# Side-chain swaps in a nanobody against a Campylobacter RelE/ParE family toxin

A protein surface that mixes hydrophobic and charged side chains poses a chemical problem: a binder must displace water from it while leaving the polar groups with suitable partners. The site here is such a surface, formed by helices and a strand of a RelE/ParE family toxin from a Campylobacter toxin-antitoxin system. All structures and outcomes below are computed predictions, untested by experiment.

Target sequence: MVIRRTARFNLELKAVFDFIAKDSPSRAQGFISKLLDAVELLSDNPRLGRAITDDKRELIAKGYVIPYLIDKDAIKLLGIYKANEWEA

Starting nanobody: AVQLQASGGGFVQPGGSLRLSCAASGFTFVLYAMGWFRQAPGKEREFVSAINHNGRKTYYADSVKGRFTISRDNSKNTVYLQMNSLRAEDTATYYCAASDVRTKNYSGEGFYNYWGQGTQVTVSS

A model of the two together, with the target as the first chain:
């Protein structure tokens, strides 16, 4: 299946990259590469993420939650946000 | 503004070599796959080669396998196409393009968000 990124996903992915890149551009590139590799697994395993609705699922990868839709022959990545890990 | 600036084209004899460059600006280059397409006069634009965001996966049209090599340098926001053993049929305008789609097949033009202006390659004796 093809994996398409929404505008919201791209904006949020850039925010993740920029946050890490403030300390280390090299580390940010490596992290994003691994995150996108985990997303790539959806191409052959579209139901890998946990179900939210019949068509909407969430993949948890590298400390991030990635909501997505399975739409016919494509997966749409809807966003990416930090898994809720509250530390005082 | 997004820009993809292709360069390195020129006039070359059959059997010769050229290296194309495509410099990117206005977007976060490392998040995108990159591709090369070409269009000869009177023909449809066709896929040449693609490379994923980290450079680990490369793709080639059958007509250029073994002769062309795609690479990228994320520190310079640049993708390259090394073209060896050039033939008359390689004469075309070569376009670079950027994609945010993850797919096993980068040959579809509809998968590309941004397109460069192209650089002319002419192979003739």
């Amino acid at each position: 299946m093809v994996i398409r990124r929404t505008a919201r996903f791209n904006l949020e992915l850039k925010a993740v990259f920029d946050f890490i890149a403030k300390d280390s551009p090299s580390r940010a590139q490596g992290f994003i590469s691994k995150l996108l590799d985990a997303v790539e697994l959806l191409s052959d395993n579209p139901r890998l993420g946990r179900a939210i609705t019949d068509d909407k699922r969430e993949l948890i990868a590298k400390g991030y939650v990635i909501p997505y839709l399975i739409d016919k022959d494509a997966i749409k990545l809807l966003g990416i946000y930090k898994a809720n890990e509250w530390e005082a | 503004a997004v820009q993809l600036q292709a360069s390195g084209g020129g006039f070359v004899q059959p059997g010769g070599s050229l290296r194309l460059s495509c410099a990117a600006s206005g977007f976060t280059f490392v998040l995108y796959a990159m591709g090369w397409f070409r269009q000869a006069p009177g023909k449809e634009r066709e896929f040449v080669s693609a490379i994923n965001h980290n450079g680990r996966k490369t793709y080639y049209a059958d007509s250029v396998k073994g002769r062309f090599t795609i690479s990228r340098d994320n520190s310079k926001n640049t993708v390259y196409l090394q073209m060896n053993s050039l033939r008359a049929e390689d004469t075309a305008t070569y376009y670079c393009a950027a994609s945010d789609v993850r797919t096993k097949n980068y040959s579809g033009e509809g998968f590309y968000n941004y397109w460069g202006q192209g650089t002319q390659v002419t192979v003739s004796s």

Numbering is sequential along each chain and follows no antibody scheme. Target residues are marked as such, and all others belong to the nanobody, whose binding loops are CDR1, CDR2 and CDR3. Each trial makes one swap in the running best and is compared with it.

## Trial 1: valine in place of Thr28

What does valine in place of Thr28, in CDR1, do to the starting design?

Prediction: Predicted affinity rises sharply, and this variant becomes the running best. Threonine rests against target Phe17, while valine touches both that ring and target Lys14. Exchanging a hydroxyl for a methyl probably suits the aromatic ring and the lysine's hydrocarbon stem. Elsewhere, His53 gains a hydrogen bond to target Glu40, and Asn54 loses its bond to target Ser33.

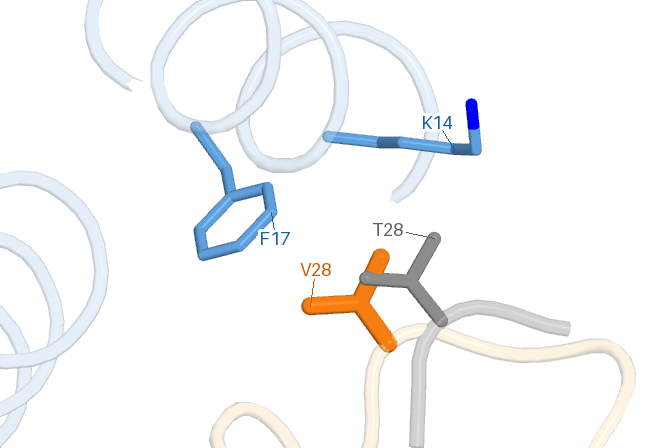
Valine (orange) in place of Thr28 (gray), with target Lys14 and Phe17 in blue. Only one of the repeated predictions is pictured each time, with dashes for its possible hydrogen bonds; the description keeps to bonds found in a majority of the models.

## Trial 2: tryptophan in place of Val101

How does tryptophan in place of Val101 fare in CDR3?

Prediction: It underperforms badly in silico, so Val101 stays. Valine only grazes target Val2, Ile3 and Arg4, and with tryptophan the complex cannot be modelled reliably. There may be too little room beside this strand for a double ring.

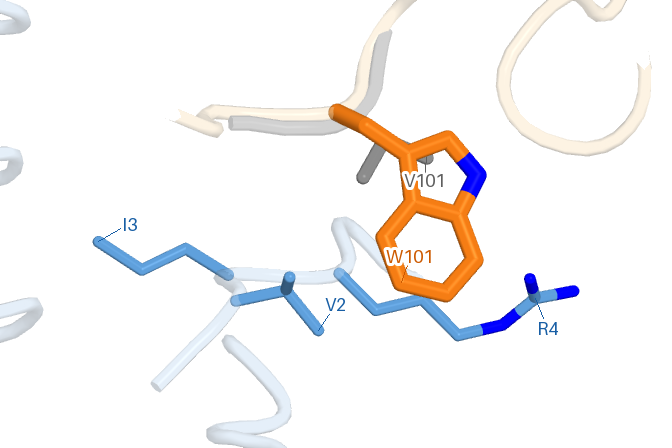
Tryptophan in place of Val101, with target Val2, Ile3 and Arg4.

## Trial 3: isoleucine in place of His53

What follows from isoleucine in place of His53, in CDR2?

Prediction: The swap is predicted to be very harmful and is dropped. Histidine lies against target Ser33, Leu36 and Asp37, and hydrogen-bonds to target Asp37, Glu40 and the backbone of Ser33. Isoleucine's side chain cannot make such bonds, which may be why no dependable binding arrangement emerges.

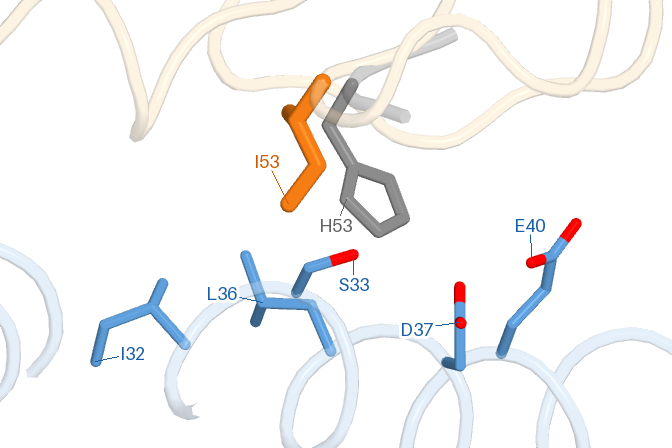
Isoleucine in place of His53, with target Ile32, Ser33, Leu36, Asp37 and Glu40.

## Trial 4: tryptophan in place of His53

How does a larger ring, tryptophan in place of His53, compare?

Prediction: Predicted affinity falls steeply, and histidine remains. The nanobody's placement becomes uncertain. Tryptophan can donate a hydrogen bond, but its fused rings may not fit where histidine meets the target helix.

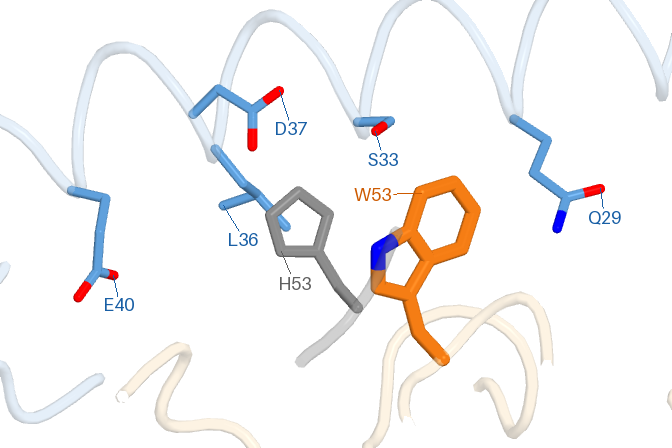
Tryptophan in place of His53, with target Gln29, Ser33, Leu36, Asp37 and Glu40.

## Trial 5: lysine in place of Arg56

What is the effect of lysine in place of Arg56, in CDR2?

Prediction: Predicted affinity is about level, and the running best keeps Arg56. Arginine forms a salt bridge with target Asp37, whereas lysine makes no lasting contact. That bridge therefore seems to contribute little.

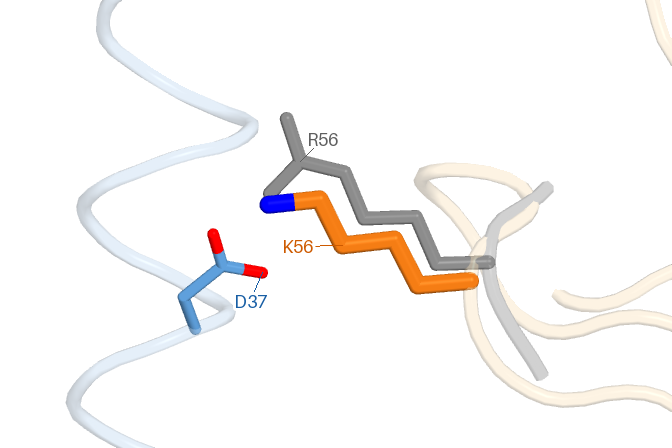
Lysine in place of Arg56, with target Asp37.

## Trial 6: methionine in place of His53

How does the design respond to a flexible chain, methionine in place of His53?

Prediction: It underperforms by a wide margin in silico, and the swap is discarded. No convincing complex is found. Methionine could plausibly cover target Leu36, but it cannot replace histidine's hydrogen bonds to the nearby acids.

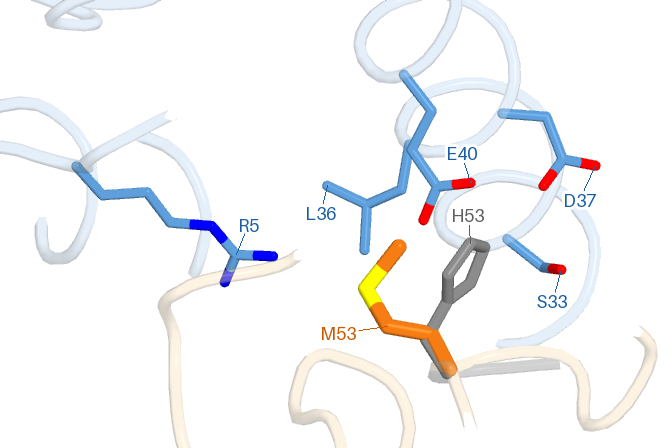
Methionine in place of His53, overlaid on the earlier design's pose, with target Arg5, Ser33, Leu36, Asp37 and Glu40.

## Trial 7: serine in place of Thr103

What happens in CDR3 with serine in place of Thr103?

Prediction: Predicted affinity falls a long way, so Thr103 is retained. Threonine only brushes target Val2, yet removing its methyl leaves the binding geometry unresolved. The contacts do not explain so large an effect.

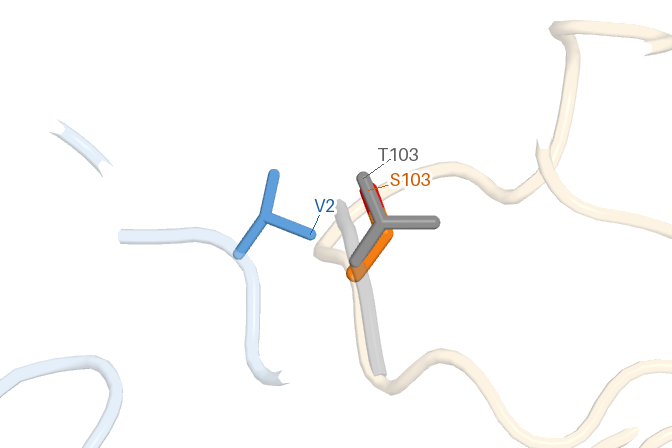
Serine in place of Thr103, with target Val2.

## Trial 8: tyrosine in place of Val28

Back in CDR1, how does tyrosine in place of Val28 perform?

Prediction: This swap is predicted to be strongly harmful, and Val28 stays. Valine sits against target Lys14 and Phe17, while the tyrosine variant has no trustworthy position on the target. The phenol ring is probably too bulky for this spot.

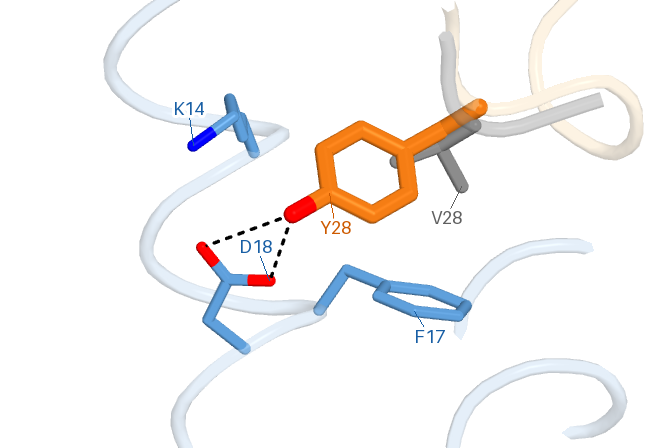
Tyrosine in place of Val28, with target Lys14, Phe17 and Asp18.

## Trial 9: isoleucine in place of Asp100

What comes of isoleucine in place of Asp100, in CDR3?

Prediction: The variant greatly underperforms in silico and is set aside. Aspartate lies against target Arg5, shares a hydrogen bond with it involving the backbone, and also bonds to target Asn10. With isoleucine, the modelled complex is unreliable. A hydrocarbon likely suits these polar neighbors poorly.

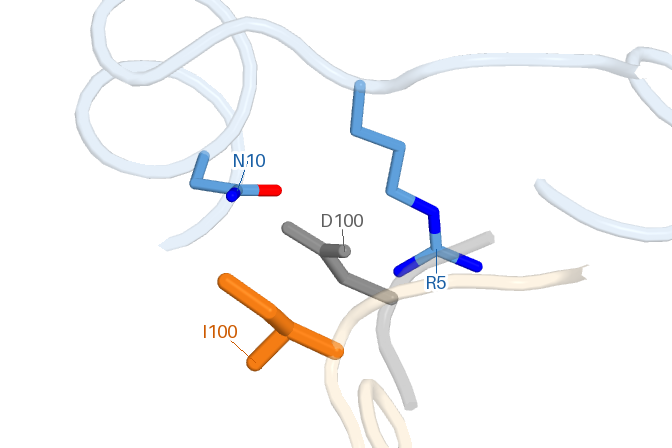
Isoleucine in place of Asp100, with target Arg5 and Asn10.

## Trial 10: methionine in place of Arg102

What comes of methionine in place of Arg102, in the same loop?

Prediction: The variant greatly outperforms in silico and becomes the running best. Arginine touches target Ile3 and Glu40, forming a salt bridge with the latter. Methionine gives up the bridge but still touches both, keeps the backbone-to-backbone hydrogen bond with target Ile3, and adds target Leu36 and Val39. Covering this hydrophobic patch appears to be worth more than the charge pair.

Target Glu40 also changes partners, losing its hydrogen bond from His53 while gaining one from Asn52 and contact with Lys57. Val28 loses touch with target Lys14.

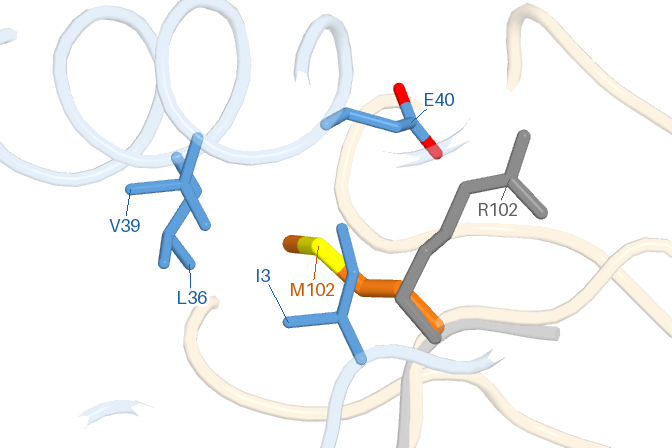
Methionine in place of Arg102, with target Ile3, Leu36, Val39 and Glu40.

## Trial 11: isoleucine in place of Val28

How does CDR1 take an extra carbon, with isoleucine in place of Val28?

Prediction: The swap is predicted to be harmless but no real help, so valine stays. Both residues lean on target Phe17. Val101 gains contact with target Arg4, while Asp100 loses its hydrogen bonds to target Arg5 and Asn10, changes that may offset each other.

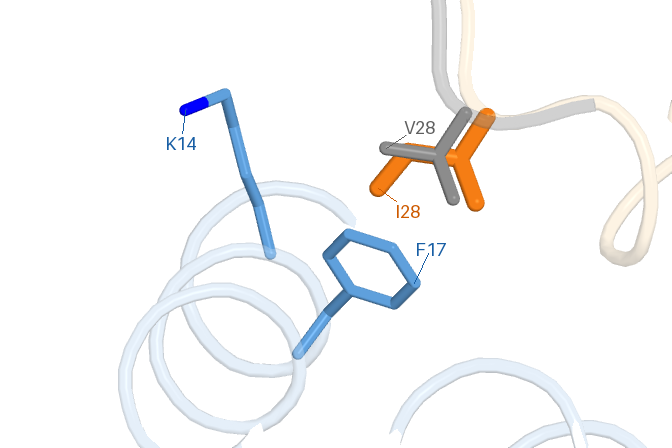
Isoleucine in place of Val28, with target Lys14 and Phe17.

## Trial 12: lysine in place of His53

What does a positive charge do in CDR2, with lysine in place of His53?

Prediction: Predicted affinity falls sharply, and His53 is kept. Lysine forms salt bridges with target Asp37 and Glu40 and still touches target Leu36. However, histidine's packing against target Ser33 and Asp37 disappears, as do its bond to the target backbone and Asn52's bond to target Glu40. Charge pairing apparently cannot make up for the ring's fit.

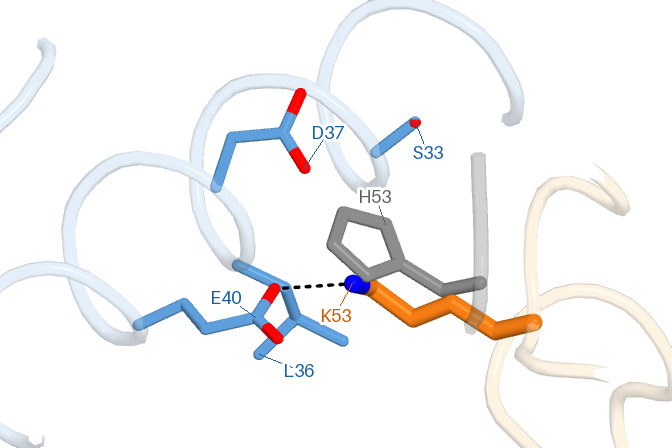
Lysine in place of His53, with target Ser33, Leu36, Asp37 and Glu40.

## Trial 13: asparagine in place of Lys57

Where does asparagine in place of Lys57, in CDR2, leave the design?

Prediction: It performs about the same in silico, and the running best is unchanged. Lysine rests on target Glu40, which the shorter asparagine hardly reaches. That contact seems dispensable.

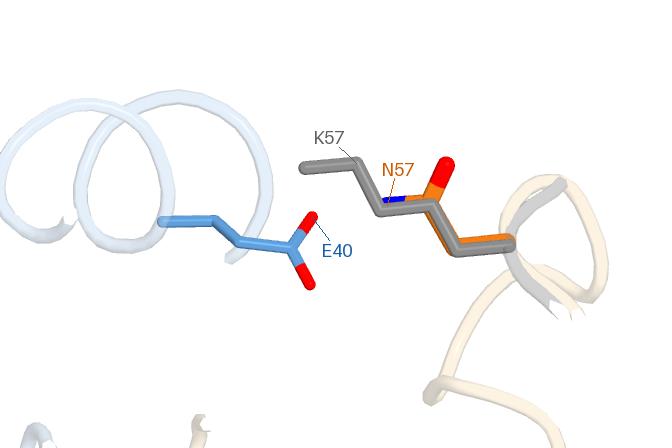
Asparagine in place of Lys57, with target Glu40.

## Trial 14: tyrosine in place of His53

How does tyrosine in place of His53 fare?

Prediction: Predicted affinity holds roughly steady, and histidine stays. Like histidine, tyrosine lies along target Ser33, Leu36 and Asp37. It hydrogen-bonds to target Asp37 and Glu40, and to the target backbone at Leu36 and Asp37 instead of Ser33. Taken together, the swaps here suggest a need for a single aromatic ring that can form hydrogen bonds.

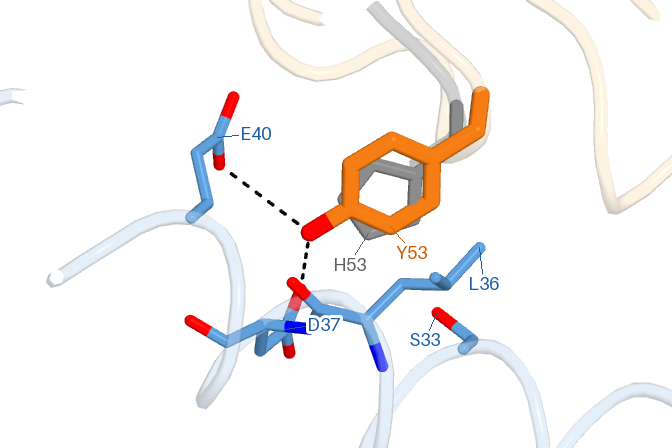
Tyrosine in place of His53, with target Ser33, Leu36, Asp37 and Glu40.

## Trial 15: serine in place of Lys57

What results from serine in place of Lys57?

Prediction: The swap is predicted to be about neutral and is not carried forward. Serine loses lysine's contact with target Glu40, and Met102 slips away from target Val39. Position 57 again appears to carry little of the interface.

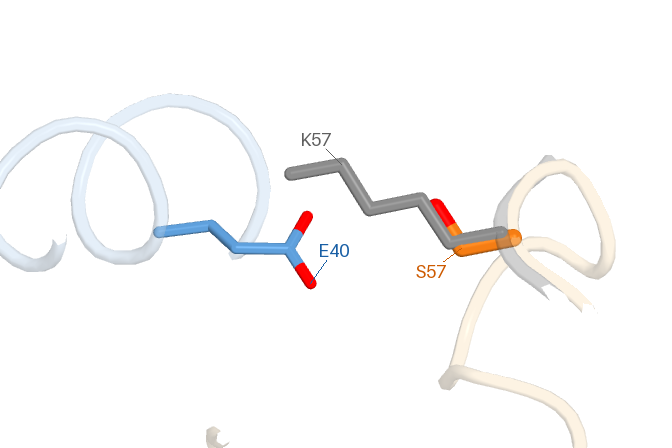
Serine in place of Lys57, with target Glu40.

## Trial 16: methionine in place of Leu31

What is the effect of methionine in place of Leu31, in CDR1?

Prediction: The swap is predicted to be helpful and joins the running best. Both residues touch target Leu13 and make a backbone hydrogen bond to target Arg5. Methionine trades target Ile32 for target Asn10 and Lys14, and Val28 regains contact with that lysine. The unbranched chain may follow this helix more closely.

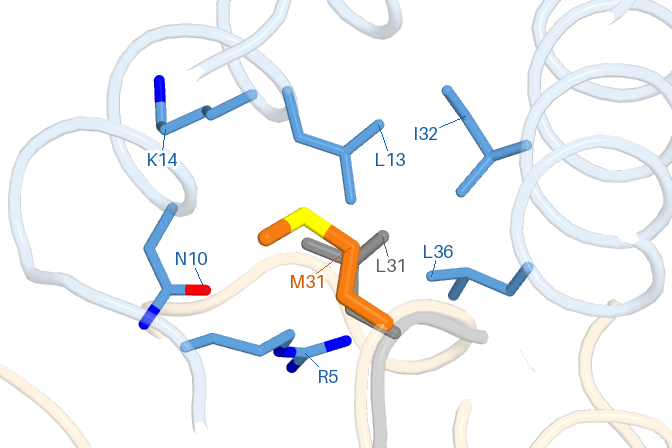
Methionine in place of Leu31, with target Arg5, Asn10, Leu13, Lys14, Ile32 and Leu36.

## The overall best design

The best design carries valine in place of Thr28, methionine in place of Arg102 and methionine in place of Leu31. It far outperforms the start in silico, and its interface is modelled with confidence.

Final sequence: AVQLQASGGGFVQPGGSLRLSCAASGFVFVMYAMGWFRQAPGKEREFVSAINHNGRKTYYADSVKGRFTISRDNSKNTVYLQMNSLRAEDTATYYCAASDVMTKNYSGEGFYNYWGQGTQVTVSS

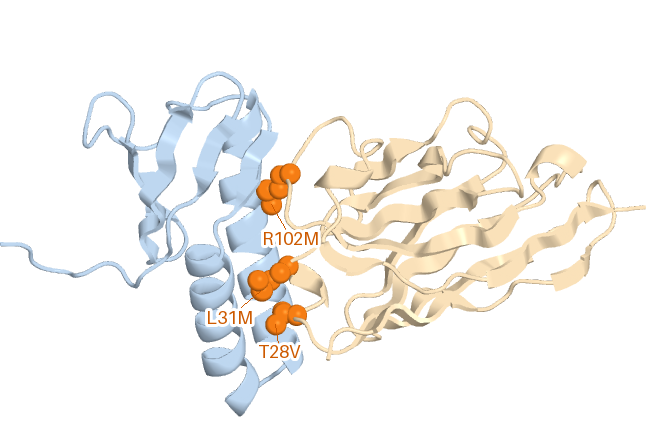
The final complex, with the target pale blue, the nanobody pale orange and the side chains that differ from the start as orange spheres.

## What this target wants from a binder

The predictions favor hydrophobic side chains matched to the available space. Valine or isoleucine suits position 28, against target Phe17. Methionine suits position 31, along target Asn10, Leu13 and Lys14, and position 102, among target Ile3, Leu36 and Val39.

They also favor histidine or tyrosine at 53, aspartate at 100 near target Arg5 and Asn10, and keeping Val101 and Thr103. Positions 56 and 57 tolerate the swaps tried. Lys104 forms a modelled salt bridge with target Asp44, though no trial tests its worth.

The predictions argue against bulky rings at 28 and 101, isoleucine at 100, serine at 103, and isoleucine, methionine, tryptophan or lysine at 53. Around target Asp37 and Glu40, they favor close fit and hydrogen bonding over salt bridges alone.